# Reading a nanobody interface on ribosome-binding factor A

A leucine on a helix otherwise rich in lysine, glutamate and other polar residues was the most distinctive feature of this site. The target was ribosome-binding factor A from the Parcubacteria group, and the binder was a nanobody of 113 residues. All structures and outcomes here came from computation, and none was checked in an experiment.

Target sequence: MSFRIKQINEQLRNDLAMLISEVAPFKDGLITITNVKTSPDLKNAKIYISVIPENHTGSALKVLRKNIKLLTSELRQKVHMKYIPRLSFHMDEKIKYMNEIDDVLRKIEKEDGRDNEENPSQDKKNG

Starting nanobody: DVQLQASGGGSVQAGGSLRLSCVASQNVDSFTSTGWYRQVPGSQRERVALINDGEPQYAGSVEGRFTISRDNAKNSIYLQMNNLKPEDSAVYYCRALNDDDYWGQGTQVTVSS

The predicted pose of the binder on its target:
């Protein structure tokens, strides 16, 4: 990652965190920006969030996505960057990964139960 | 195309009041965000007051002294400014946002000691 992209990511992270609290506050939880990934051409930036409580993440994403145009406009006023990337908001990658792991684990538990039922052993010995 | 016409600025002594008006060429309830910003020459434009999705919000420096409102029947956005201070002197701009971002031409507010 270039130093320029690293600087853009850090500036977006700091400025967006402040702007969200000021102009698009979420009343049902705490939104934290966990990562910012700006594309190499500087045209797009993915903003990753986590929410406490976690079950309000969908509502928080809806609020943020509804306010993308306002947040972009406020960034343009606050930052004199030659280029403001197009923003998109996403659930934190760690949370998404954990949900995928949980789904796999549920499948494994279900398959283990079926395997145990398929081949009952006849190896009972009269010893 | 949306036009915003700001007015109501002027000169006033400290402690006085002014009411800024901004008339939109279309229905103001079509905007998700409307607000007032101000700028002193050589400085960045600063947000003074904003109504976003019906919720008013204020800069800390004006909270308790300024009130933003809108009148849908008159397609107007207002900023009532009470207990004015010399630090409030600036050009005030109204702003409206839907899919596009619109700005008024500005109105000068000058507060003398």
């Amino acid at each position: 990652m270039s130093f320029r992209i690293k600087q853009i990511n850090e500036q977006l992270r700091n400025d967006l965190a402040m702007l969200i609290s000021e102009v698009a506050p979420f009343k049902d939880g705490l939104i934290t920006i966990t990562n910012v990934k700006t594309s190499p051409d500087l045209k797009n930036a993915k903003i990753y969030i986590s929410v406490i409580p976690e079950n309000h993440t969908g509502s928080a994403l809806k609020v943020l996505r509804k306010n993308i145009k306002l947040l972009t406009s406020e960034l343009r006023q606050k930052v004199h960057m030659k280029y403001i990337p197009r923003l998109s908001f996403h659930m934190d990658e760690k949370i998404k990964y954990m949900n995928e792991i949980d789904d796999v684990l549920r499948k494994i538990e279900k398959e283990d139960g079926r395997d145990n039922e398929e081949n009952p052993s006849q190896d009972k010995k009269n010893g | 195309d949306v036009q915003l016409q700001a007015s109501g600025g002027g000169s006033v002594q400290a402690g006085g009041s002014l009411r800024l008006s901004c008339v939109a060429s279309q229905n103001v309830d079509s905007f998700t965000s409307t607000g007032w910003y101000r700028q002193v020459p050589g400085s960045q434009r600063e947000r003074v007051a904003l109504i976003n999705d019906g919720e008013p919000q204020y800069a800390g420096s004006v909270e308790g002294r300024f009130t933003i409102s809108r009148d849908n029947a008159k397609n107007s956005i207002y900023l009532q400014m009470n207990n004015l201070k010399p630090e409030d002197s600036a050009v005030y701009y109204c702003r409206a946002l839907n899919d596009d971002d619109y700005w008024g031409q500005g109105t000068q507010v000058t507060v003398s000691s």

Numbering runs sequentially along each chain rather than following an antibody scheme. The leucine was the target's Leu70, on a helical stretch from Lys66 to Lys78, with Glu22, Val23 and Pro25 forming an adjoining patch. The nanobody met this surface with CDR2, CDR3 and several framework residues. Every mutation below was in the nanobody, and each variant was compared with its parent, the best design up to that point.

## p.Arg95Tyr

Arg95 in CDR3 hydrogen-bonded to the target's Ser73 and formed a salt bridge with its Glu74. Tyrosine was predicted to strengthen binding, and this variant became the parent.

Tyr95 kept the bond to Ser73 and added packing against Leu70, while the binder's Asp101 settled against Ser73. Covering a hydrophobic side chain while keeping a polar anchor apparently outweighed the lost salt bridge and some loosening around the target's Val23 and Glu74.

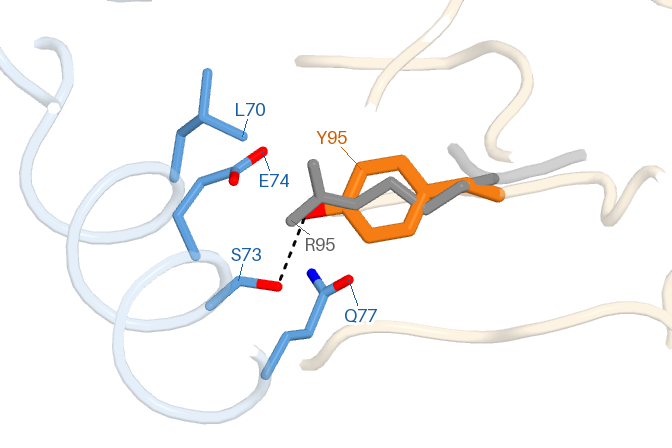
Position 95 in p.Arg95Tyr, with the old side chain in gray, the new one in orange and the target's Leu70, Ser73, Glu74 and Gln77 in blue. These views use one predicted model apiece and draw its polar contacts as dashes; only those that persist from model to model count as bonds in the text.

## p.Asn98Tyr

Asn98 in CDR3 only grazed the target's Lys69. Tyrosine here was predicted to diminish binding sharply, and the complex could no longer be modelled with confidence. So slight an original contact did not explain the loss, though the loop's shape may have depended on this residue.

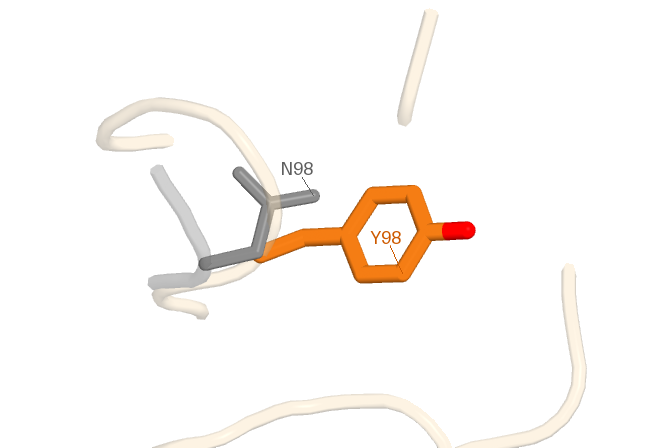
The p.Asn98Tyr mutation, with no target residue near enough to be drawn.

## p.Tyr95Leu

The parent's Tyr95 lay against the target's Leu70 and hydrogen-bonded to its Ser73. The leucine variant was a poorer predicted binder. Leu95 gave up both interactions and merely brushed Ser73, suggesting that the position needed tyrosine's reach and hydroxyl as well as its hydrophobicity.

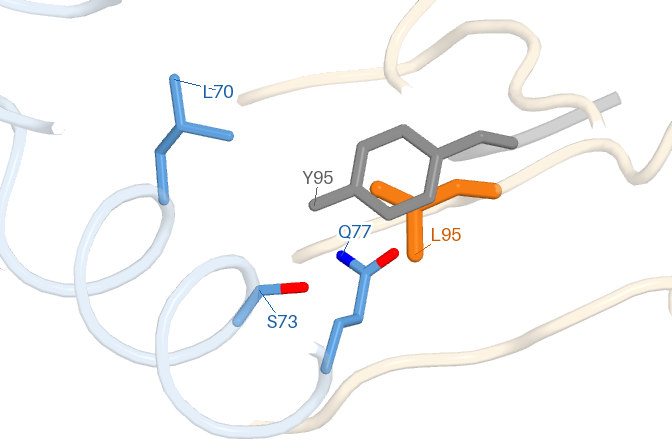
The p.Tyr95Leu mutation beside the target's Leu70, Ser73 and Gln77.

## p.Leu97Asp

Leu97 in CDR3 rested on the target's Lys69 and Leu70. Aspartate was predicted to weaken binding severely and left no reliable docked structure. Although a carboxylate can pair with lysine, this spot probably called for nonpolar contact with Leu70 and the lysine's hydrocarbon stem.

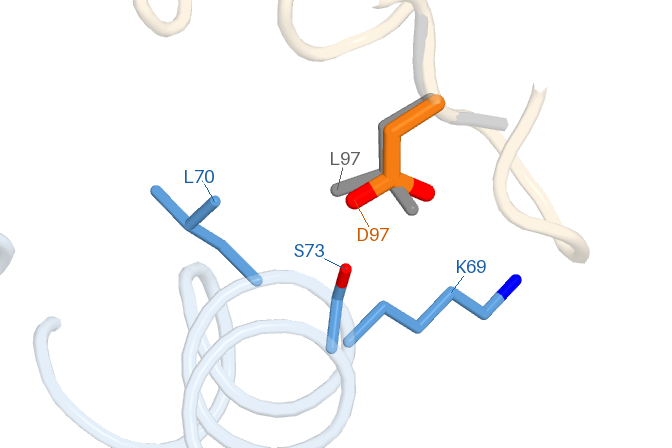
The p.Leu97Asp variant overlaid on the parent's pose, near the target's Lys69, Leu70 and Ser73.

## p.Ser33Ala and p.Leu50Asp

Ser33 in CDR1 barely reached the target's Leu70, whereas Leu50 in CDR2 packed against it. Together, the mutations gave a much poorer predicted binder with no dependable placement on the target. Putting a charge against Leu70 was the more obvious suspect, but neither mutation was tested alone.

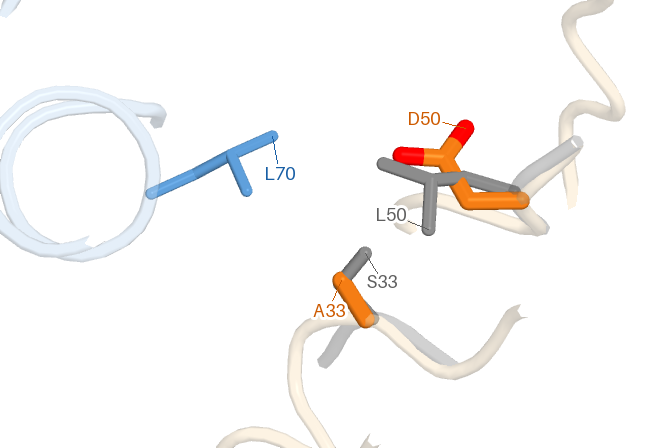
The variant carrying p.Ser33Ala and p.Leu50Asp, laid onto the parent's pose beside the target's Leu70.

## p.Asp99Trp

Asp99 in CDR3 formed a salt bridge with the target's Lys69. With tryptophan in its place, predicted binding weakened greatly and the docking became uncertain. The mutation removed the lysine's charge partner and added a bulky ring, and either could have been responsible.

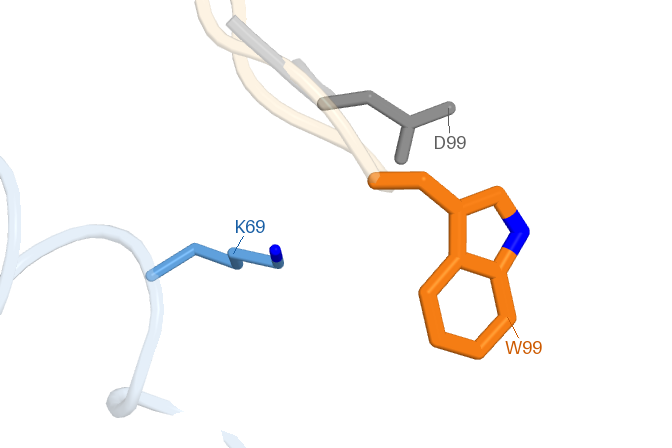
The p.Asp99Trp mutation and the target's Lys69.

## p.Leu97Phe

Phenylalanine replaced the CDR3 leucine that packed on the target's Lys69 and Leu70. It was predicted to diminish binding drastically, and no trustworthy complex emerged. Read alongside the aspartate variant, this suggested that position 97 depended on shape as well as nonpolar character, with a flat ring fitting less well than a branched chain.

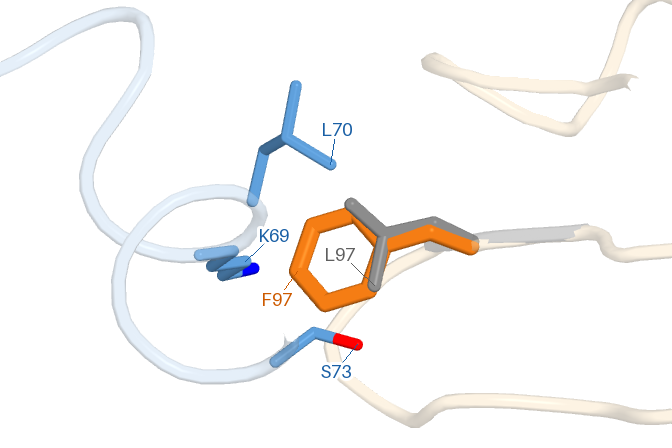
The p.Leu97Phe variant superimposed on the parent's pose, with the target's Lys69, Leu70 and Ser73.

## p.Asn52Tyr and p.Asp53Asn

In CDR2, Asn52 hydrogen-bonded to the target's Asn67, and Asp53 packed against its Lys66 and formed a salt bridge with it. The double mutant was a far poorer predicted binder and could not be placed confidently. Crowding at position 52 or the missing charge at 53 might have contributed, but this variant could not separate them.

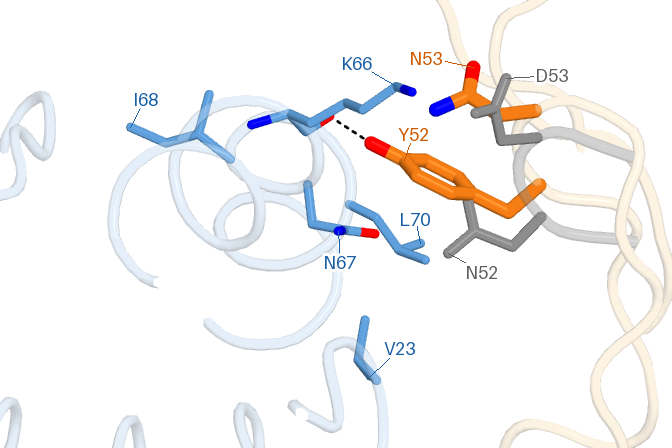
The p.Asn52Tyr and p.Asp53Asn mutations among the target's Val23, Lys66, Asn67, Ile68 and Leu70.

## p.Asn98Glu

Glutamate replaced Asn98, the CDR3 residue at the fringe of the target's Lys69. This was predicted to weaken binding. Glu98 still only skimmed the lysine and formed no salt bridge, so the added charge found no partner. As with tyrosine here, the contacts left the decline unexplained.

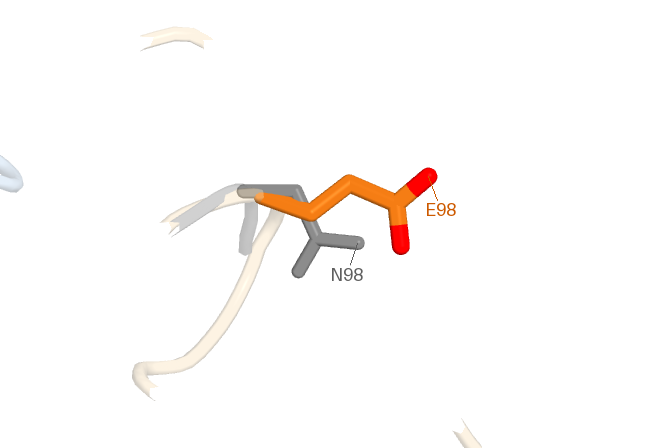
The p.Asn98Glu mutation, with no target residue within drawing range.

## p.Asn52Leu

This time Asn52, the hydrogen-bonding partner of the target's Asn67, was changed alone. Leucine was predicted to weaken binding greatly, and no convincing arrangement of the complex remained. Leucine is close to asparagine in size but its side chain cannot hydrogen-bond, which pointed to the amide as the important feature.

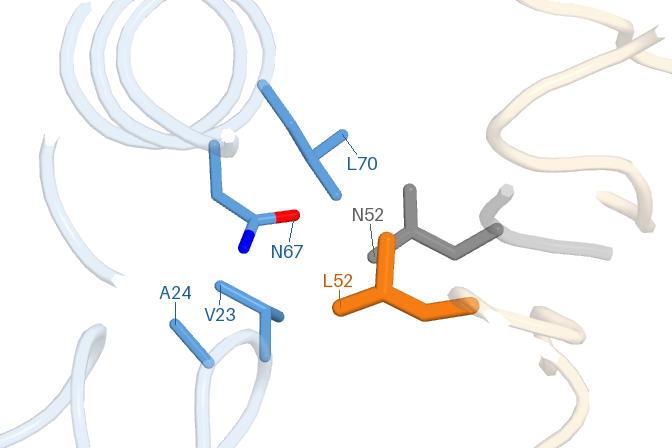
The p.Asn52Leu mutation near the target's Val23, Ala24, Asn67 and Leu70.

## p.Asp53Phe and p.Gln57Arg

Asp53 held the target's Lys66 through packing and a salt bridge, while Gln57, also in CDR2, made only glancing contact with its Glu22 and Val23. The pair of mutations was predicted to boost binding, and both were carried into the new parent.

Phe53 packed on Lys66, and Arg57 reached the target's Pro25. Aromatic rings can lie favorably along a lysine's stem, and the longer arginine extended the footprint, but the gain could not be assigned to either alone. The Lys66 salt bridge was evidently dispensable in this combination.

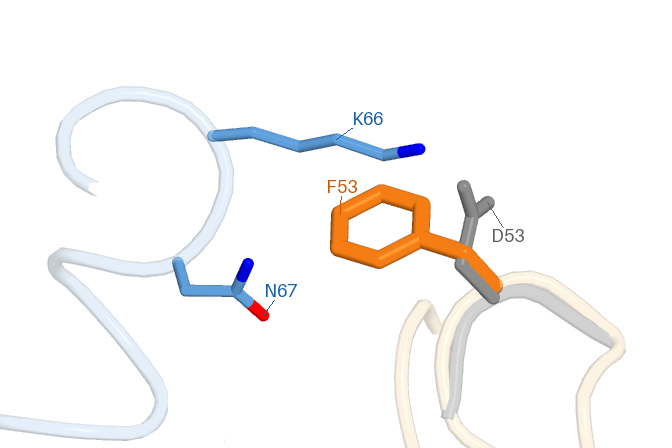
The p.Asp53Phe mutation beside the target's Lys66 and Asn67.

## p.Arg57Tyr

The newly introduced Arg57 packed on the target's Pro25. Swapping it for tyrosine produced a better predicted binder, which took over as the parent.

Tyr57 covered both Val23 and Pro25 of the target. Nearby, the binder's Leu50 regained its packing on Val23, and Asn52 recovered its hydrogen bond to the Val23 backbone and its contact with Leu70. The ring probably matched this nonpolar patch better than arginine or glutamine had, helping CDR2 seat more closely.

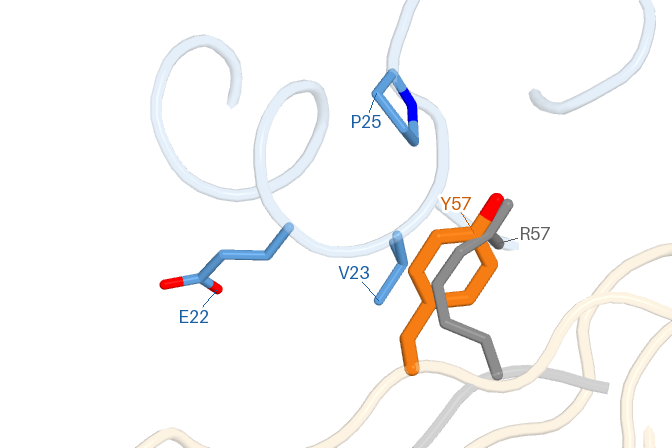
The p.Arg57Tyr mutation with the target's Glu22, Val23 and Pro25.

## p.Ser33Asn and p.Asp99Glu

Ser33 sat at the margin of the target's Leu70, and Asp99 paired with its Lys69. Changing both was predicted to diminish binding substantially.

Glu99 preserved the salt bridge and Asn33 now packed on Leu70, but the binder's Asn52 lost contact with Leu70 and its Tyr57 slipped off Val23. The larger residue at 33 may have displaced CDR2, although the longer acid at 99 could not be ruled out.

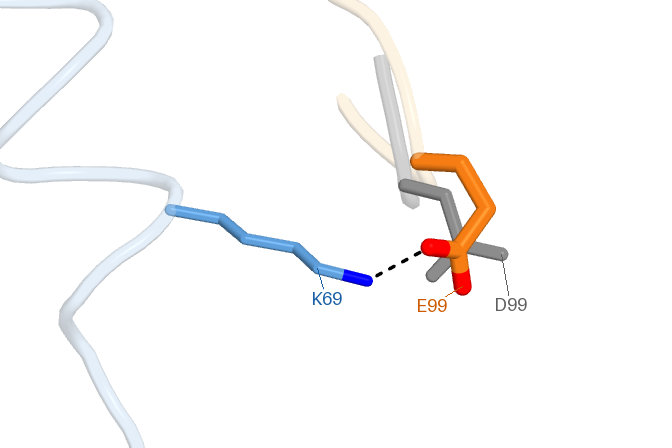
The p.Asp99Glu mutation and the target's Lys69.

## p.Leu97Trp and p.Asp99Ala

Leu97 packed against the target's Lys69 and Leu70, while Asp99 balanced that lysine's charge. The combined variant was a much poorer predicted binder, without a credible modelled complex. Extra bulk at 97 and loss of the acid at 99 both echoed earlier setbacks, though their shares here were unknown.

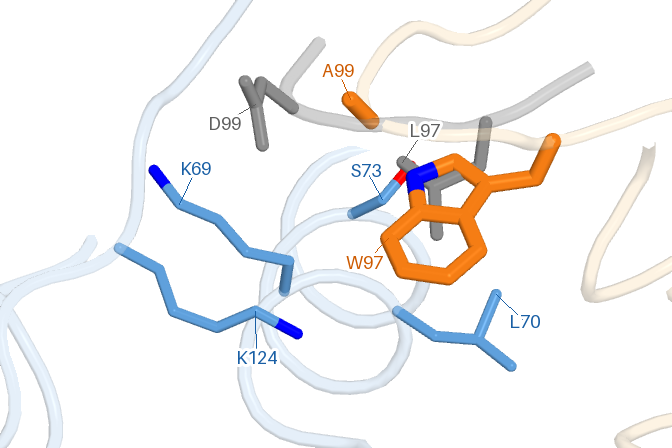
The p.Leu97Trp and p.Asp99Ala mutations with the target's Lys69, Leu70, Ser73 and Lys124.

## p.Ser33Asn and p.Tyr95Arg

Ser33 lightly touched the target's Leu70, and Tyr95 packed on it while bonding to Ser73. Asparagine at 33 with the original arginine at 95 was predicted to weaken binding by a wide margin.

Arg95 bonded to Ser73 and restored the salt bridge to the target's Glu74, and Asn33 again pressed on Leu70. However, Leu70 lost its packing with binder positions 50 and 95, and Asp101 no longer packed on Ser73. This agreed with the earlier preference for Tyr95 and cast further suspicion on Asn33, without isolating either.

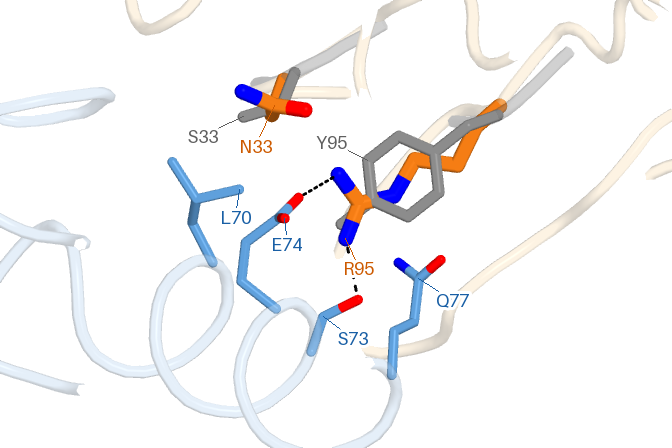
The p.Tyr95Arg and p.Ser33Asn mutations with the target's Leu70, Ser73, Glu74 and Gln77.

## p.Asn52Leu alongside Phe53 and Tyr57

In this parent, Asn52 hydrogen-bonded to the target's Asn67 and Val23 backbone and packed on Leu70. Leucine was again predicted to diminish binding severely, leaving the docking unresolved. The neighboring aromatic residues apparently could not compensate for the missing amide.

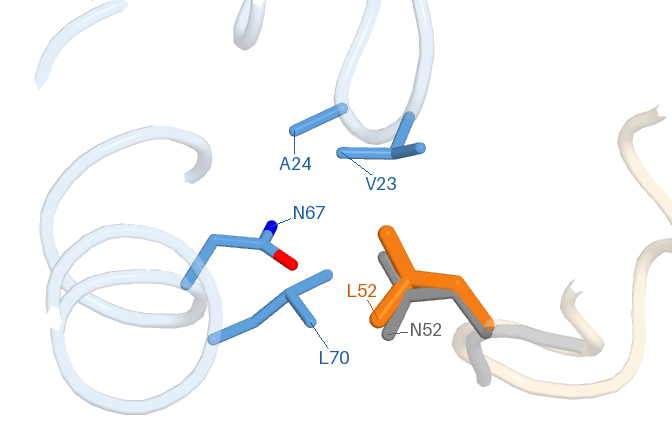
The p.Asn52Leu variant laid onto the parent's pose, near the target's Val23, Ala24, Asn67 and Leu70.

## The resulting design

The best design carried p.Asp53Phe, p.Gln57Tyr (by way of arginine) and p.Arg95Tyr. It was a far better predicted binder than the starting nanobody, with a confidently modelled interface.

Final nanobody: DVQLQASGGGSVQAGGSLRLSCVASQNVDSFTSTGWYRQVPGSQRERVALINFGEPYYAGSVEGRFTISRDNAKNSIYLQMNNLKPEDSAVYYCYALNDDDYWGQGTQVTVSS

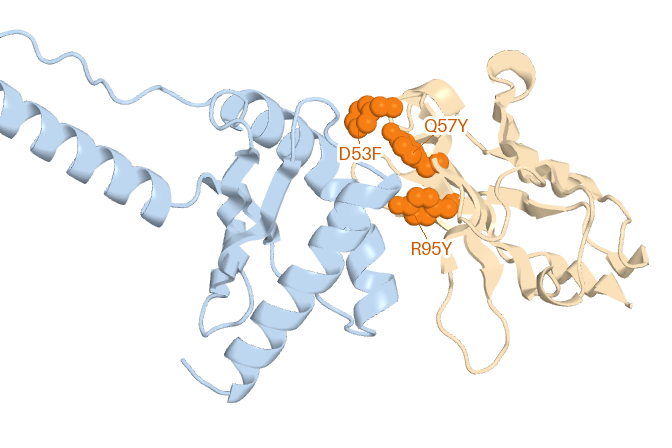
The whole final complex, with the target in pale blue, the binder in pale orange and the side chains that differ from the start as orange spheres.

## What this target wanted from a binder

The predictions favored close-fitting cover for the target's Leu70, supplied by the binder's Leu50, Leu97 and Tyr95, with that tyrosine also bonding to Ser73. They favored Tyr57 over the target's Val23 and Pro25, and accommodated Phe53 along its Lys66.

The preferred polar anchors were the binder's Asn52, bonding to Asn67 and the Val23 backbone, and its Asp99, opposite Lys69. Several unmutated residues completed the modelled interface, with their importance untested: Tyr37 met the target's Glu74, Arg47 its Glu22 and Glu74, Gln44 its Lys78 backbone, Asp101 its Ser73 and Arg76, and Trp103 its Gln77.

The predictions argued against acids or aromatic rings at binder position 97, against leucine at 52 or 95, and against replacing Asn98 despite its slight contact. Variants with an acid at 50 or a larger residue at 33 also fared badly, though only in combination with other mutations. Salt bridges had to be judged individually: the best design gave up those at positions 53 and 95 for aromatic packing, but kept the one at 99.